# Mutating a nanobody against PurS

The nanobody covers a mixed surface on PurS, a subunit of phosphoribosylformylglycinamidine synthase from Synechococcus: a highly charged helical face, a neighboring strand and nearby loops.

Target sequence: MPRYQARVLVNLRSSVLDPAGEATRSAAFRLGVDGVSKLRIGKAVELELEAPDEDEARRRLELLSDRLLANPVIENWTLELQQA

Starting nanobody: QVQLQESGGGLVQAGGSLRLSCAAAGRISSISRIGWFRQAPGKEREFVGTMLWRIGRTYYADSVKGRFIISRDNAKNTVYLQMNSLKPEDTAVYYCAAGSNGNWDPESFDYWGQGTQVTVSS

Co-folded model of the target and the binder:
Amino acid sequence: MPRYQARVLVNLRSSVLDPAGEATRSAAFRLGVDGVSKLRIGKAVELELEAPDEDEARRRLELLSDRLLANPVIENWTLELQQA
Amino acid sequence: QVQLQESGGGLVQAGGSLRLSCAAAGRISSISRIGWFRQAPGKEREFVGTMLWRIGRTYYADSVKGRFIISRDNAKNTVYLQMNSLKPEDTAVYYCAAGSNGNWDPESFDYWGQGTQVTVSS
Repeated sequence: MPRYQARVLVNLRSSVLDPAGEATRSAAFRLGVDGVSKLRIGKAVELELEAPDEDEARRRLELLSDRLLANPVIENWTLELQQA
Repeated sequence: QVQLQESGGGLVQAGGSLRLSCAAAGRISSISRIGWFRQAPGKEREFVGTMLWRIGRTYYADSVKGRFIISRDNAKNTVYLQMNSLKPEDTAVYYCAAGSNGNWDPESFDYWGQGTQVTVSS
């Protein structure tokens, strides 16, 4: 059965306040890194799965992203997929 | 390249129903979601609802929740927007859009239809 490598990038929607991002932006300024106008923090979830084809791999990963990896009310996700 | 075509718009009385269609053609395997947006004259484009194409999961704007239902016809690569209990404030040009991610922002949708007019009379 084909194997796939996947990365799901999860970020807060642009309209949602990101306190960790703002705290990190403040810390960057104190470190002497000027000019950061926006800083937002998300997560990358890396996984491998076996599926009969790419369409089924995408279906499973979209289900996982929507129902487990992201909160669809406040977060966006992007899926990167490659066959191993 | 994905092409989207809306149809089914028209004039309807308040309290009535209308069903819009969004036919998709081209490289649809790359699409993760179909979204519905609307734009009334002089207003910005507004999110109505969206469907994750493969799994059928749907999400709606609060203003239409419980009244509008998104569904899909697998055999025809077509997504429908069933609009029930229509109000005059639902009057707008309705657009379908397609994107390759789980993002609802209009800027995240890569492909757009030309729009179909819905007019709800009081």

Numbering is sequential along each chain, with no antibody scheme applied. Every structure and binding effect here is computed rather than measured.

At the start, the binder's CDR2 lies against the helix, aided by Ser32 of CDR1. CDR3 follows the target's strand from Asn76 to Thr78 and reaches its Arg13.

## 1. Positions 52 and 54

Next to the starting design, the variant with leucine 52 to arginine and arginine 54 to tyrosine is predicted to bind far worse. No reliable pose emerges. The original Leu52 packs against the target's Asp66 and Trp77, while Arg54 forms salt bridges with its Asp55 and Glu62, so both packing and charge pairing are at stake.

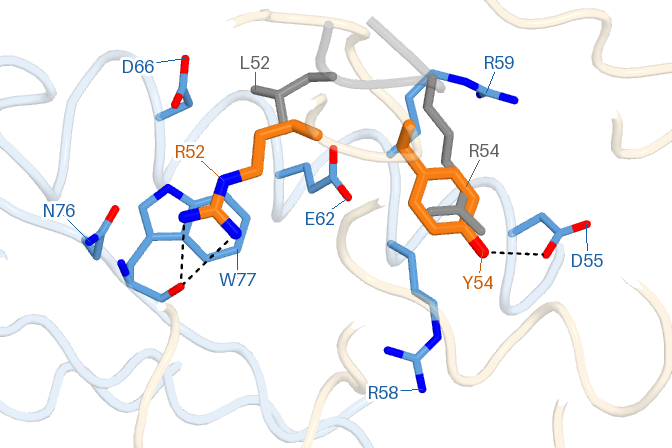
Leucine 52 to arginine and arginine 54 to tyrosine near the target's Asp55, Glu62, Asp66 and Trp77, with old side chains gray, new ones orange and target residues blue. Here and below, any dashes link polar atoms that lie close in one sampled model; a bond that most other predictions lack is treated as absent in the text.

## 2. Positions 32 and 54

The short version for serine 32 to lysine with arginine 54 to methionine: worse binding is predicted. The variant's placement is uncertain. Ser32 normally hydrogen-bonds to the target's Glu62; lysine may be too long to substitute, and methionine cannot form Arg54's salt bridges.

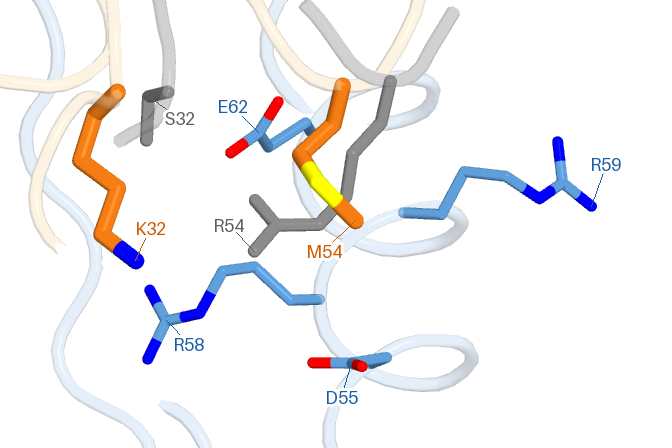
Serine 32 to lysine and arginine 54 to methionine near the target's Asp55, Arg58, Arg59 and Glu62.

## 3. Positions 32, 54 and 102

Combining serine 32 to valine, arginine 54 to tyrosine and glycine 102 to serine seems to enhance predicted affinity. Val32 trades the hydrogen bond to Glu62 for packing on the target's Trp77. Ser102 keeps glycine's backbone pairing with Trp77, packs against it and adds a hydrogen bond to its backbone.

Tyr54 gives up the salt bridges but hydrogen-bonds to Asp55 and removes a positive charge beside the target's Arg58. Elsewhere, the binder's Tyr59 loses its hydrogen bond to Asp66. No mutation can take sole credit, and all three carry forward.

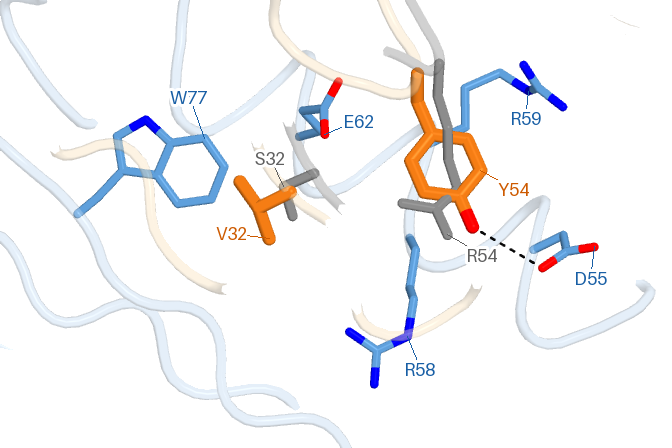
Arginine 54 to tyrosine and serine 32 to valine with the target's Asp55, Arg58, Glu62 and Trp77.

## 4. Positions 54 and 102

Against the best design so far, the variant with tyrosine 54 to arginine and serine 102 to threonine is expected to bind worse. Arg54 regains its salt bridges, and Thr102 keeps serine's contacts while adding a backbone hydrogen bond to the target's Arg13. However, the binder's Ser29 and Ile55 lose backbone hydrogen bonds to the helix. Those losses or threonine's extra methyl group could be responsible.

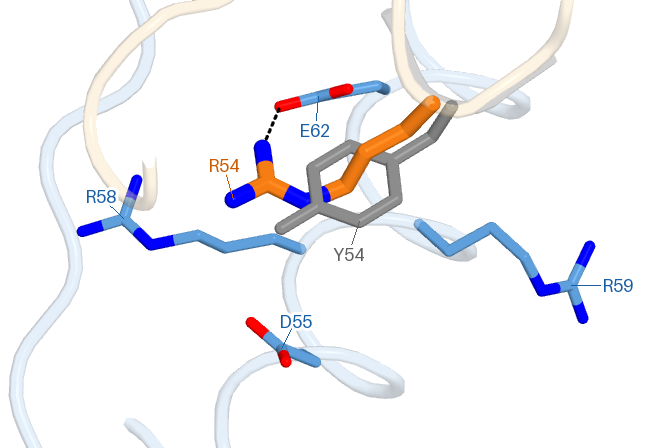
Tyrosine 54 to arginine with the target's Asp55, Arg58, Arg59 and Glu62.

## 5. Positions 54, 57 and 101

In brief, for tyrosine 54 to histidine, arginine 57 to leucine and asparagine 101 to leucine: far worse binding is expected. The variant finds no convincing position. Leucine cannot replace Arg57's salt bridge to the target's Asp66, a plausible cost, but Tyr54's helix contacts and Asn101's packing on Thr78 are also in play.

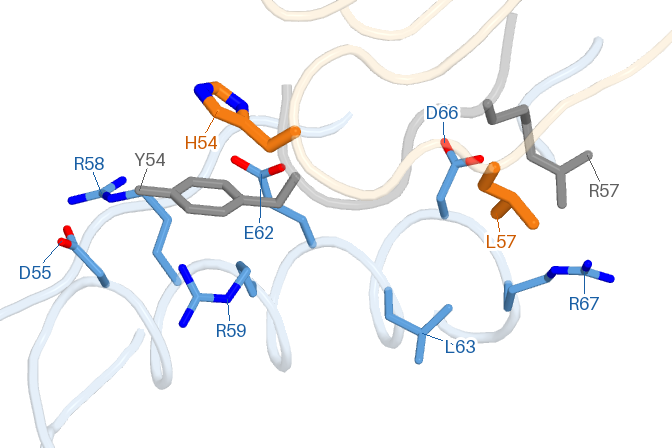
Tyrosine 54 to histidine and arginine 57 to leucine near the target's Asp55, Glu62, Asp66 and Arg67.

## 6. Positions 52 and 55

Leucine 52 to arginine with isoleucine 55 to valine seems to diminish predicted affinity sharply. The binding geometry is unresolved. Both original residues pack against the target's Glu62 and Asp66, and Ile55 also meets Leu63. Arg52 has now featured in two large setbacks, suggesting that this spot lacks room for a long, charged side chain despite the nearby acids.

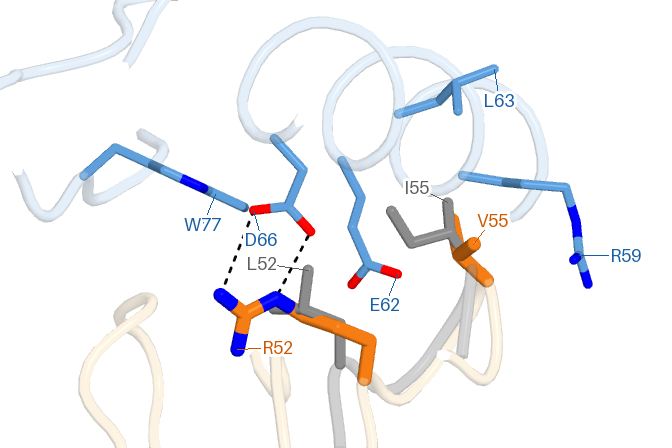
Isoleucine 55 to valine and leucine 52 to arginine near the target's Glu62, Leu63, Asp66 and Trp77.

## 7. Positions 54 and 59

Compared with the best design so far, the variant with tyrosine 54 to arginine and tyrosine 59 to asparagine is predicted to bind better. Arg54 forms a salt bridge with the target's Glu62 and packs along its Arg58 and Arg59. The binder's Tyr59 only grazed Pro72, and Asn59 makes no lasting contact.

The backbone bonds lost in trial 4 disappear here too, so that earlier decline may owe more to Thr102. The contacts do not fully explain this gain. Both mutations are kept.

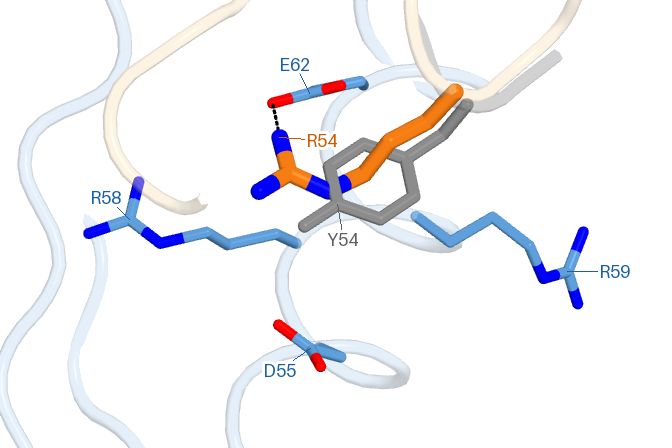
Tyrosine 54 to arginine beside the target's Asp55, Arg58, Arg59 and Glu62.

## 8. Positions 103 and 104

The verdict on asparagine 103 to leucine with tryptophan 104 to tyrosine: much weaker binding is predicted. Leu103 still packs on the target's Asn76, but lacks asparagine's polar amide. Tyr104 only brushes Arg13, where tryptophan rested firmly. Either change could loosen CDR3.

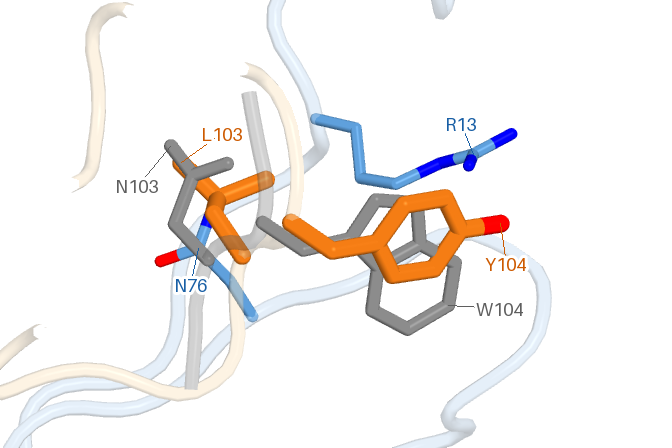
Asparagine 103 to leucine and tryptophan 104 to tyrosine with the target's Asn76 and Arg13.

## 9. Positions 101 and 104

Asparagine 101 to methionine with tryptophan 104 to phenylalanine appears to lower modelled affinity. Met101 trades packing on the target's Thr78 for glancing contact with it and Trp77. Phe104 loses steady contact with Arg13, so being aromatic does not guarantee that interaction.

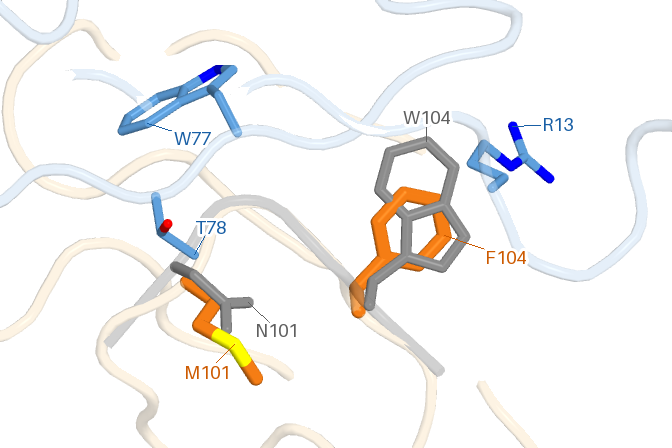
Asparagine 101 to methionine and tryptophan 104 to phenylalanine near the target's Arg13, Trp77 and Thr78.

## 10. Positions 55 and 101

Next to the best design so far, the variant with isoleucine 55 to leucine and asparagine 101 to isoleucine is computed to bind worse. Leu55 extends its packing from the target's Leu63 to Glu62 and Asp66, and Ile101 still rests on Thr78. These contacts leave the decline unexplained: touching more residues need not mean fitting better.

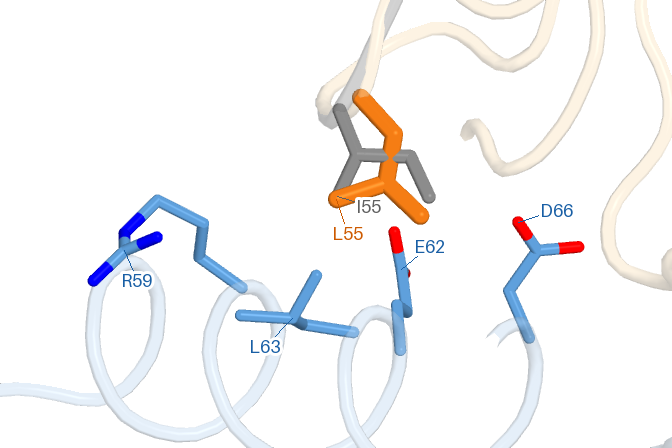
Isoleucine 55 to leucine with the target's Glu62, Leu63 and Asp66.

## 11. Positions 102 and 103

The short version for serine 102 to isoleucine with asparagine 103 to glutamine: far worse binding is expected. No dependable complex is predicted. Isoleucine lacks the hydroxyl that serine offers to the backbone of the target's Trp77, and both replacements add bulk that may crowd the strand.

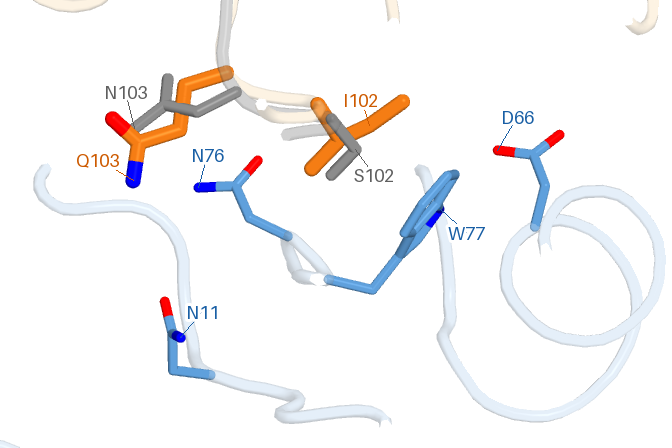
Serine 102 to isoleucine and asparagine 103 to glutamine near the target's Asn76 and Trp77.

## 12. Positions 55, 102 and 104

Together, isoleucine 55 to valine, serine 102 to alanine and tryptophan 104 to leucine seem to cut predicted affinity greatly. Val55 still packs on the target's Leu63, and now on Glu62. Ala102 keeps the backbone pairing with Trp77 but loses the side-chain hydrogen bond. Leu104 touches Arg13 without a ring to lay against its charged group. Several modest losses may be adding up.

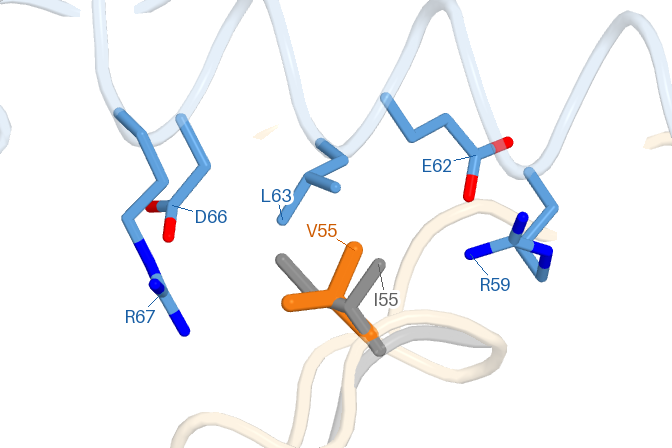
Isoleucine 55 to valine with the target's Glu62, Leu63 and Asp66.

## 13. Positions 29 and 52

Relative to the best design so far, the variant with serine 29 to threonine and leucine 52 to valine is predicted to bind worse. Position 29 merely skims the target's helix with either residue. Val52 hardly reaches Asp66, where leucine packed, making its shorter side chain the likelier cause.

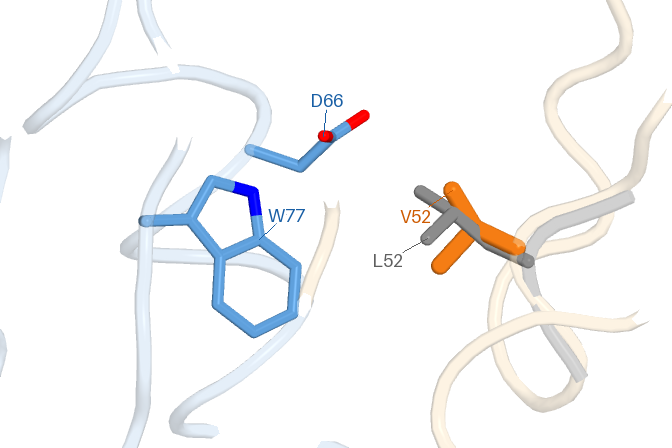
Leucine 52 to valine near the target's Asp66 and Trp77.

## 14. Positions 102, 103 and 105

The outlook for serine 102 to isoleucine, asparagine 103 to glutamine and aspartate 105 to tryptophan: far worse predicted binding. As in trial 11, the pose is uncertain. Asp105 only lightly touches the target's Ser14, and a large ring in its place does not rescue the other two mutations.

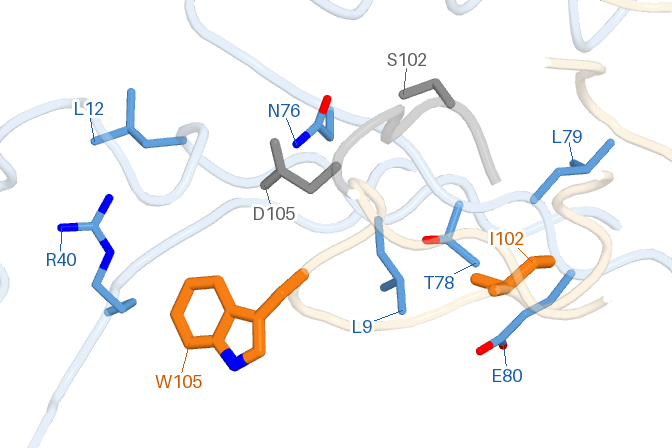
Serine 102 to isoleucine and aspartate 105 to tryptophan, laid onto the earlier design's pose, with the target's Leu12, Arg40, Asn76 and Thr78.

## 15. Positions 33 and 104

Arginine 33 to glutamine with tryptophan 104 to tyrosine seems to raise predicted affinity. Neither residue at 33 steadily touches the target, so any effect there is probably indirect. Tyr104 packs on the target's Arg13, and the binder's Ser29 and Ser102 gain backbone hydrogen bonds to Arg58 and Arg13, respectively. These may offset the binder's Arg57 drawing near the like-charged Arg13.

Both mutations carry forward. Tyrosine also appeared in trial 8, so either Leu103 caused that setback or Tyr104 depends on its context.

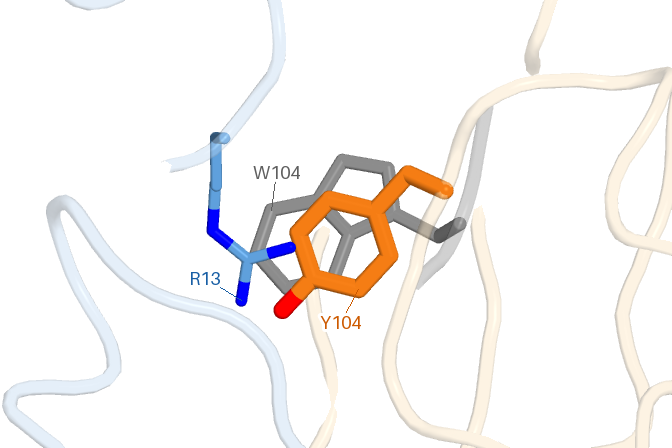
Tryptophan 104 to tyrosine with the target's Arg13.

## 16. Positions 101, 104 and 105

Next to the best design so far, the variant with asparagine 101 to arginine, tyrosine 104 to lysine and aspartate 105 to serine is expected to bind far worse. Arg101 loses firm packing on the target's Thr78, and Ser105 loses the hydrogen bond that Asp105 now makes with Ser14. Lys104 replaces a ring with a positive charge beside Arg13, probably causing repulsion.

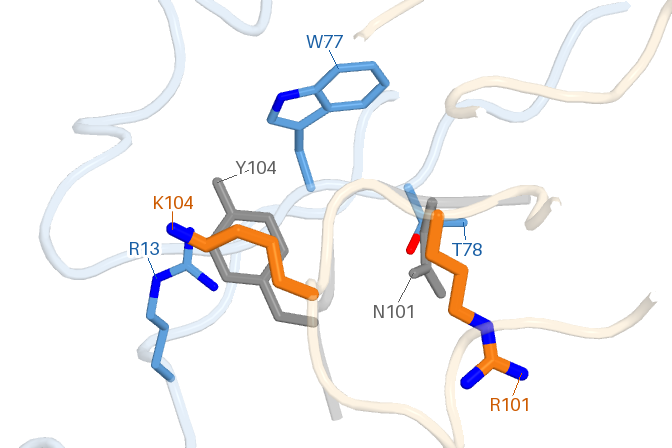
Asparagine 101 to arginine and tyrosine 104 to lysine near the target's Arg13, Trp77 and Thr78.

## The best design

Trial 15 gives the best design overall, predicted to bind far better than the start, with a confidently modelled interface. It carries serine 32 to valine, arginine 33 to glutamine, tyrosine 59 to asparagine, glycine 102 to serine and tryptophan 104 to tyrosine.

Final nanobody: QVQLQESGGGLVQAGGSLRLSCAAAGRISSIVQIGWFRQAPGKEREFVGTMLWRIGRTNYADSVKGRFIISRDNAKNTVYLQMNSLKPEDTAVYYCAAGSNSNYDPESFDYWGQGTQVTVSS

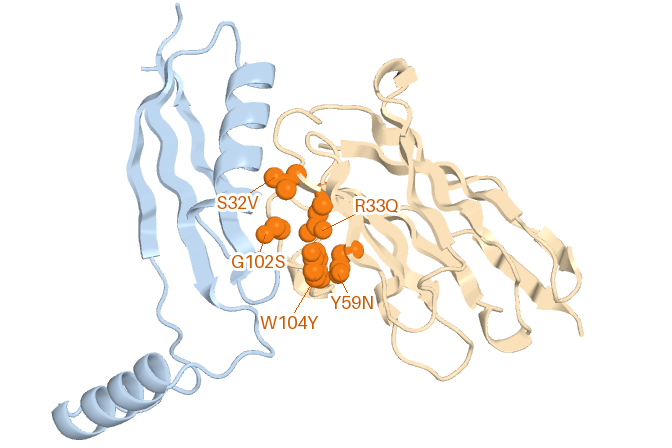
The final complex, with the target pale blue, the binder pale orange and side chains that differ from the start as orange spheres.

## What this target wants

Because mutations came in groups, individual preferences are inferences. Along the helix, the predictions favor positive charges at binder positions 54 and 57, pairing with the target's Asp55, Glu62 and Asp66, although tyrosine is also tolerated at 54. Leu52 and Ile55 supply hydrophobic packing.

At the strand, they favor Val32 and a small, hydroxyl-bearing Ser102 against the target's Trp77, with Asn101 and Asn103 alongside. The target's Arg13 suits tyrosine or tryptophan at binder position 104, and its Ser14 pairs with Asp105.

The predictions argue against arginine or a shorter side chain at 52, extra bulk at 102 and 103, hydrophobic replacements for the two CDR3 asparagines, and a positive charge at 104.